Tuning a minibinder against a YbjN domain protein

The starting design was a 91-residue minibinder that lay against its target, a YbjN domain-containing protein from Corynebacterium, mainly through two helices.

Target sequence: MQQLQPLSLDRLRKLFDKRGWEYREPTQYNSLITAFTGIGFEMKLVDSSLHFVSTVSVDDVDVSRFDEVLTWCEDYNNTHAFPSLVAMKDEKRNVSALGVAYVMPGFWKYSDQQFADHVSSAIHGITTSVRDFLSTFAPSALERLGTPPSEEK

Starting binder: NEFFDLSDEELVEALKDYAASTMKGFKKPYKKSGYDADEFLEIFIKKAIPIFIMSLGDASDEEKEEFADLMEDIFDEYYDEIKDFFKEAFN

Computed backbone of the complex, before any changes:
Amino acid sequence: MQQLQPLSLDRLRKLFDKRGWEYREPTQYNSLITAFTGIGFEMKLVDSSLHFVSTVSVDDVDVSRFDEVLTWCEDYNNTHAFPSLVAMKDEKRNVSALGVAYVMPGFWKYSDQQFADHVSSAIHGITTSVRDFLSTFAPSALERLGTPPSEEK
Amino acid sequence: NEFFDLSDEELVEALKDYAASTMKGFKKPYKKSGYDADEFLEIFIKKAIPIFIMSLGDASDEEKEEFADLMEDIFDEYYDEIKDFFKEAFN
Repeated sequence: MQQLQPLSLDRLRKLFDKRGWEYREPTQYNSLITAFTGIGFEMKLVDSSLHFVSTVSVDDVDVSRFDEVLTWCEDYNNTHAFPSLVAMKDEKRNVSALGVAYVMPGFWKYSDQQFADHVSSAIHGITTSVRDFLSTFAPSALERLGTPPSEEK
Repeated sequence: NEFFDLSDEELVEALKDYAASTMKGFKKPYKKSGYDADEFLEIFIKKAIPIFIMSLGDASDEEKEEFADLMEDIFDEYYDEIKDFFKEAFN
């Protein structure tokens, strides 16, 4: 289909159903929640833009390492086109955490191919950045995620 | 390519729309980050160009470069307006 359409969660549901990807729809939010290779994603429409968000908070990365994480995020953001990385403190757990985002602009409409390309870029980019973060700061947590599924399409 | 027909005003409005949505979705991470507002905004502003380029679809590498140059010109002329809009939306 070459017709241009606005962003919507229904387009995400249709794409995920077509790909056989599992997801949940929380009752309190208008969002989809999924995971790829153990990395959790929340996808939601904010105004007209589609947000892909992952948050990584593991005990291995103590809050005392925050300046290291901050510097790493700044370098990553300066050397990668996307996603956007934010260093965060989780004061309840005394850890340094990573917030990762890809925001698909809602100002204009997209073909199904353009939509799928953005979704693929968001998932791949976020997954890559999270795995790079864990490789650097918490390799034991990376090992618990396992190997990315090579048989997935 | 329909994106090459966009006016400067339309591109500024697209950036403002992106900013407003980003701010609403990321206000909580900002408060946990330890960044000041200028630092936090730079993280997202730098990503607008490559993400907007992905919206060009099947454009050639040359067309994408022309669009990136256009977006840099828009940033050069309108950056303070866009930055102030981001900062107001945060606070």

The binder's first helix crossed the target's strands and reached the loop at F107. Its second helix ran from target N77 and V86 toward W108 and H118. All structures and binding effects described here were computed, not measured.

The first round changed P to I at position 29, and predicted affinity increased. In the first helix, proline had rested against target M88, whereas isoleucine reached both M88 and V86. A larger hydrophobic side chain probably covered this strand surface better, and removing proline may also have favored the helix. This became the best design so far.

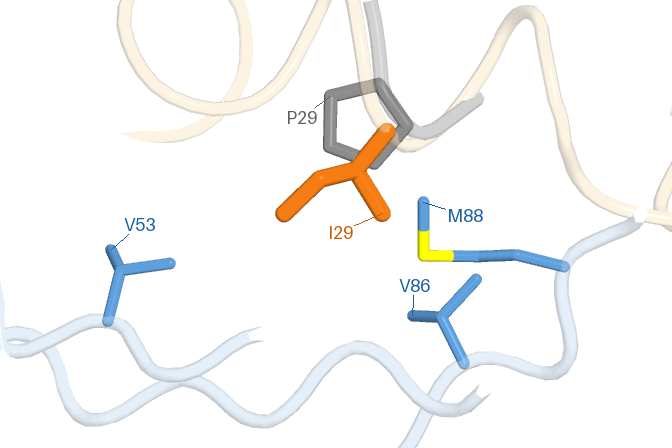
P to I at binder position 29 beside target V53, V86 and M88, with the old side chain gray, the new one orange and target residues blue. The close-ups each come from a single predicted structure, whose polar contacts are dashed; the text follows the consensus of the predictions, so the two can differ.

The second round paired A to K at position 14 with Y to W at position 35, and underperformed the best design so far in silico. In the first helix, alanine had fitted against target F107 and W108, but lysine kept only F107. In the loop between the helices, tryptophan met the same target residues as tyrosine, L70 and V86. A long, charged side chain may suit the aromatic patch poorly, though either edit could have been responsible. Both were dropped.

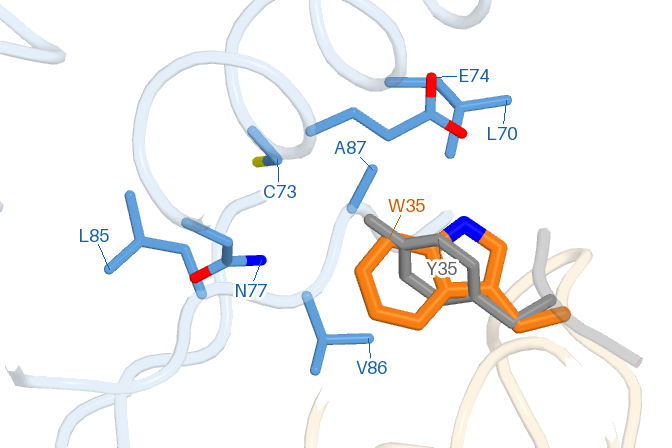
Y to W at binder position 35, with target L70, E74 and V86 among the residues drawn.

Round three made F to L at position 3 and Y to H at position 18, leaving predicted affinity about the same. Near the binder's N terminus, leucine settled against target W108, where phenylalanine had only grazed Q114. The smaller histidine in the first helix kept target V103 but lost P105. A gain and a loss may have cancelled, and neither edit was kept.

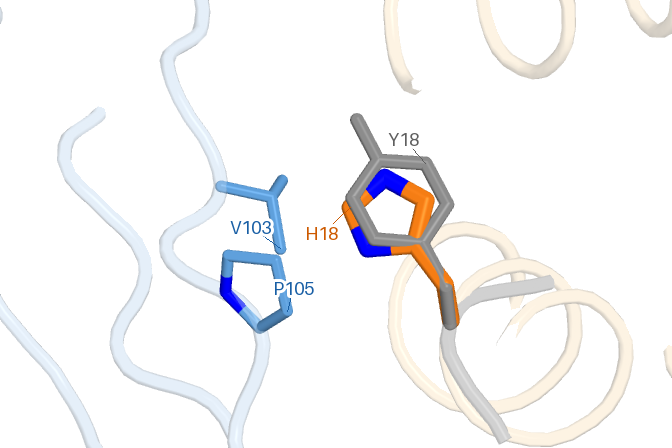
Y to H at binder position 18, with target V103 and P105.

Round four combined K to S at position 32, Y to E at position 35 and M to L at position 54. Predicted affinity was far lower. Serine exchanged contacts with target M88 and K89 for a hydrogen bond to E74, and glutamate lost tyrosine's hold on L70 and V86. In the second helix, methionine had touched target D117, H118 and S121, while leucine reached only H118. Reduced packing at several sites plausibly outweighed the new bond, and the set was discarded.

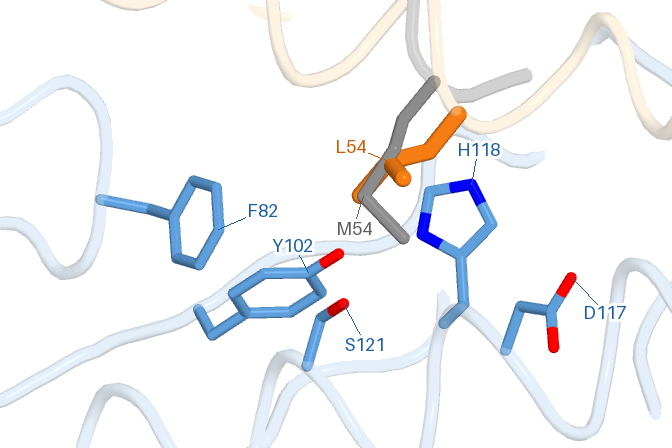
M to L at binder position 54, with target F82, Y102, D117, H118 and S121.

In round five, E to M at position 10, K to Y at position 32 and F to L at position 52 were together predicted to weaken binding. Methionine found no lasting partner, where glutamate had brushed target F107. Tyrosine reproduced lysine's contacts with target M88 and the K89 backbone. Leucine, in the second helix, kept target P105 but traded W108 for F107, so a lost aromatic pairing may have contributed. None was retained.

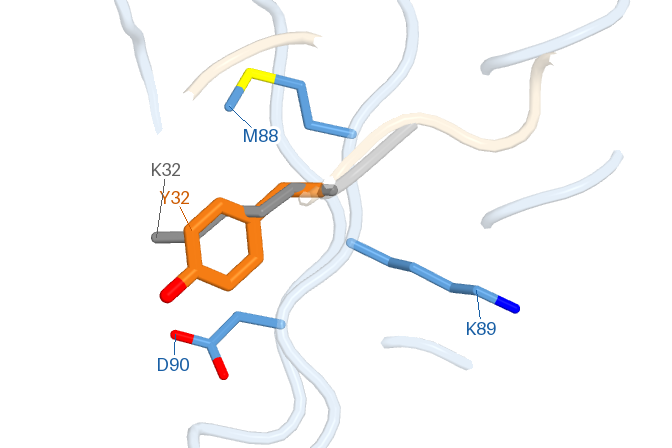
K to Y at binder position 32, with target M88, K89 and D90.

Round six introduced A to G at position 14, T to S at position 22 and I to K at position 43, and predicted affinity decreased sharply. Glycine gave up alanine's packing on target F107 and W108, and may have loosened the first helix. Positions 22 and 43 only skimmed the target before and after, so their contacts explained little. The edits were set aside.

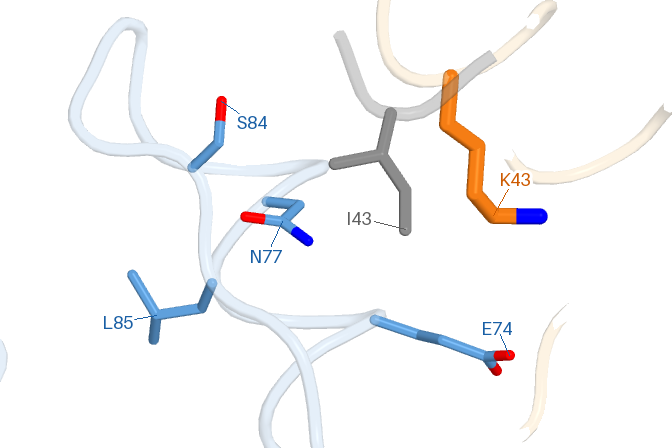
I to K at binder position 43, with target E74, N77, S84 and L85.

Round seven changed only S to E at position 21, and predicted affinity was lower. This first-helix serine had hydrogen-bonded to target H51 and the V46 backbone. Glutamate bonded to S48 and S49 instead, but brought its negative charge close to target D47. Repulsion probably cost more than the new bonds returned, and serine stayed.

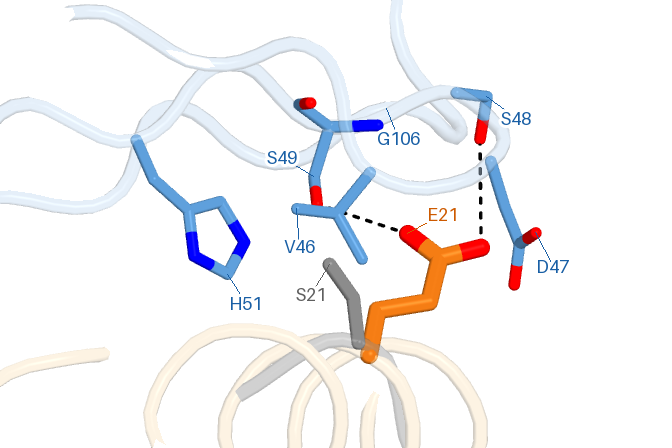
S to E at binder position 21, with target V46, D47, S48, S49 and H51.

Round eight brought S to T at position 21, K to E at position 24 and K to V at position 47, a combination expected to hurt binding severely. The complex could not be modelled reliably, so only the old contacts offered clues. Binder K24 had formed a salt bridge with target D47, which glutamate would tend to repel. Binder K47, in the second helix, had hydrogen-bonded to the backbone of target N77 and H80, which valine's side chain cannot do. Threonine may also have disturbed serine's bonds. All three were abandoned.

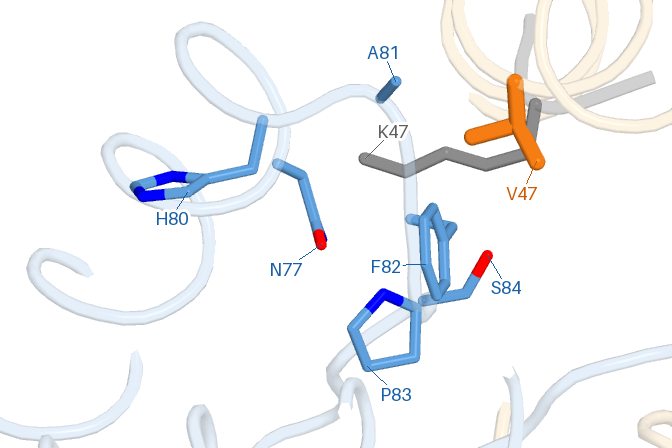
K to V at binder position 47, with target N77, H80, A81 and S84.

Round nine, with Y to T at position 18, F to W at position 44 and M to L at position 54, underperformed by a wide margin in silico. Threonine scarcely reached target V103 and P105, against which tyrosine had packed. In the second helix, tryptophan lost phenylalanine's contacts with target S84, V86 and A101, and leucine only grazed Y102 and H118. Shape seemed to matter as well as hydrophobicity, although no single edit could be blamed. None carried forward.

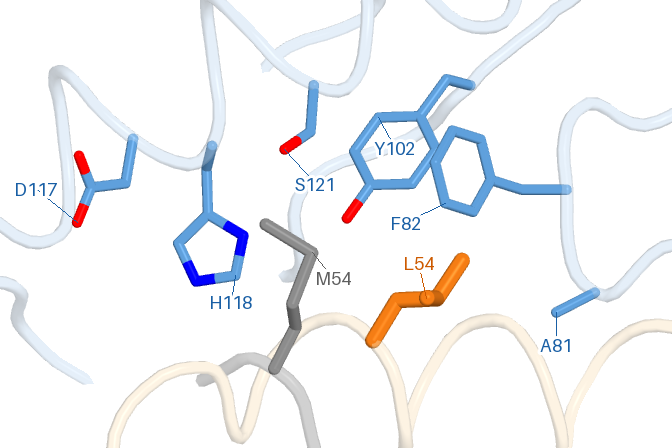
M to L at binder position 54, with target F82, Y102, H118 and S121 among the residues drawn.

In round ten, F to L at position 3, Y to R at position 30 and K to F at position 46 were predicted to strengthen binding. Leucine again lay against target W108, and neighboring binder E2 gained contacts with target L4 and the K109 backbone. Positions 30 and 46 had no stable target partner before or after. A better-seated N terminus was a plausible explanation, but the leucine was never tested alone. All three edits entered the best design so far.

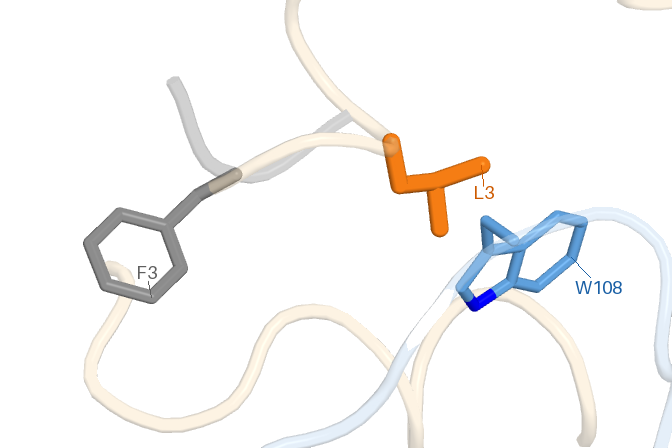
F to L at binder position 3 beside target W108, with the old binder laid onto the new pose.

Round eleven changed K to E at position 32, and predicted affinity was essentially unchanged. Both residues leaned on target M88 and made a backbone-to-backbone hydrogen bond with K89. Neither interaction requires a particular charge, which probably explains why the reversal was tolerated. Lysine remained.

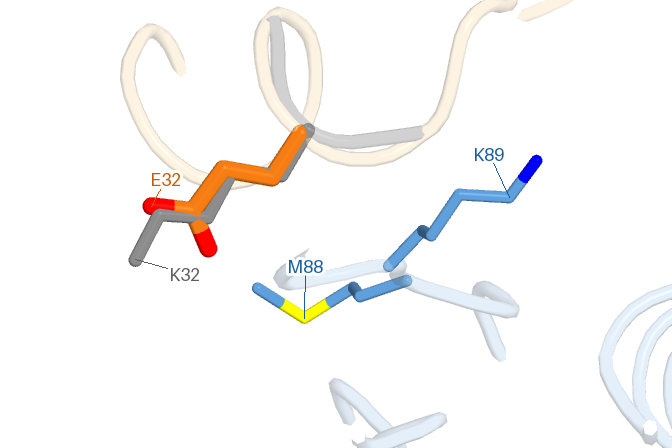
K to E at binder position 32, with target M88 and K89.

In round twelve, F to N at position 52 decreased predicted affinity. Asparagine still touched target P105 and W108, and even added a hydrogen bond to W108. That bond apparently could not replace a broad aromatic face against two rings, so phenylalanine was kept.

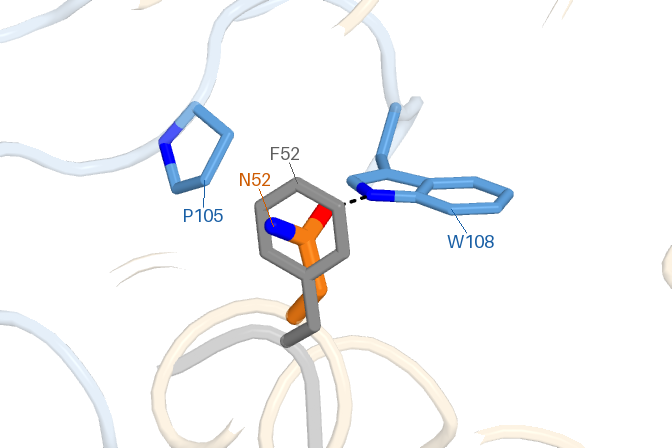
F to N at binder position 52, with target P105 and W108.

Round thirteen joined S to N at position 21, M to R at position 54 and L to N at position 56, and was expected to hurt binding. N21 touched target S49 but lacked serine's hydrogen bonds. Arginine replaced methionine's packing on target D117 and H118 with hydrogen bonds to S121 and the D117 backbone, while N56 lost a faint contact with Q114. Polar bonds may again have been a poor exchange for packing. The edits were not adopted.

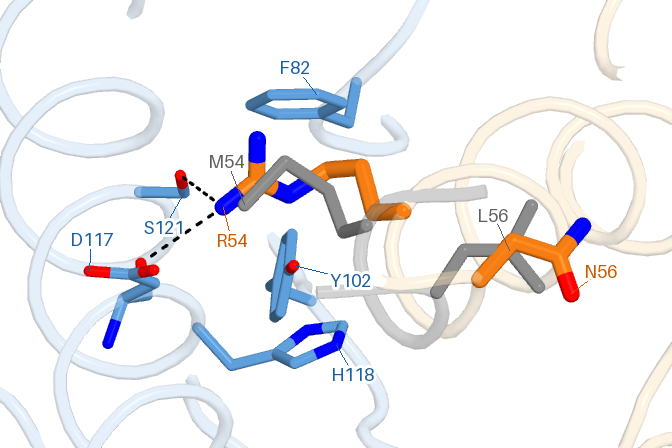
M to R at binder position 54 and L to N at position 56, with target F82, Y102, D117, H118 and S121.

Predicted affinity was lower in round fourteen, which made K to S at position 47 and F to L at position 52. Serine seemed too short to make lysine's bonds to the backbone of target N77 and H80. Leucine kept target P105 and W108 and added F107, so the contacts pointed more toward the lost lysine, without isolating it. Both edits were dropped.

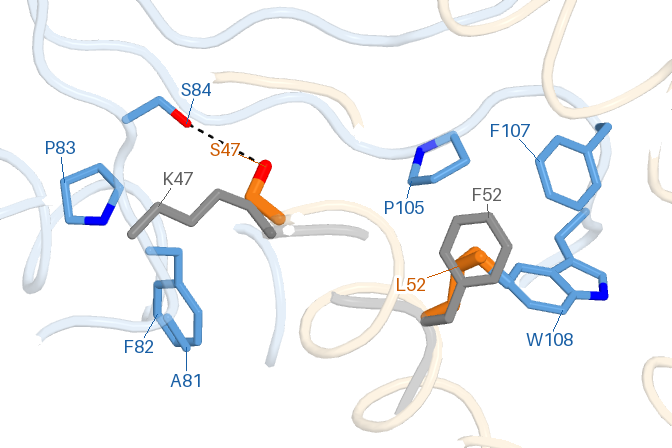
K to S at binder position 47 and F to L at position 52, with target A81, S84, P105, F107 and W108.

Round fifteen combined G to L at position 25 with Y to R at position 35, and outperformed the best design so far in silico. Glycine had offered only a backbone hydrogen bond to target K44, whereas leucine extended from the first helix onto S84 and A101. Arginine exchanged tyrosine's packing on target L70 and V86 for a salt bridge with E74. The binder also shifted, and its S21 lost the bonds to target V46 and H51. Added hydrophobic coverage and charge pairing may both have helped, and both edits were kept.

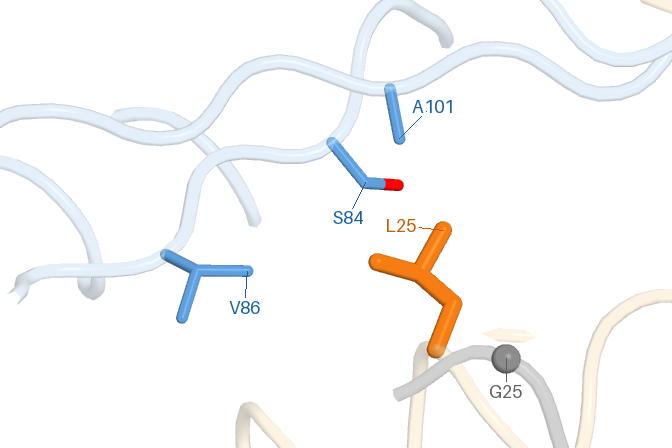
G to L at binder position 25 beside target S84, V86 and A101, with the old binder laid onto the new pose.

This was the best design overall, with a confidently modelled interface and far higher predicted affinity than the start. It carried L3, L25, I29, R30, R35 and F46, the last of which now rested on target N78, T79 and H80.

Final binder: NELFDLSDEELVEALKDYAASTMKLFKKIRKKSGRDADEFLEIFIFKAIPIFIMSLGDASDEEKEEFADLMEDIFDEYYDEIKDFFKEAFN

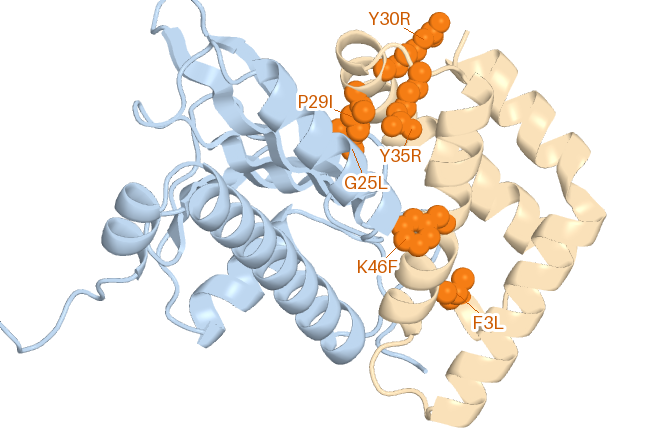
The whole final complex, with the target pale blue, the binder pale orange and side chains that differ from the start as orange spheres.

For this target, the predictions favored hydrophobic coverage of the strands and the P105 to W108 loop. The clearest evidence, from single edits, was for binder I29 against target V86 and for aromatic F52 against P105 and W108. Grouped edits suggested leucine at binder positions 3 and 25, a small alanine at 14 beside target F107 and W108, tyrosine at 18 over V103 and P105, and a flexible methionine at 54 near H118. They also favored a long lysine at 47 to reach the backbone around target H80, and arginine at 35 opposite E74. Position 32 tolerated either charge in the earlier pose. The predictions argued against placing an acid near target D47, shortening the side chain at binder position 47, or giving up close packing merely to add a hydrogen bond.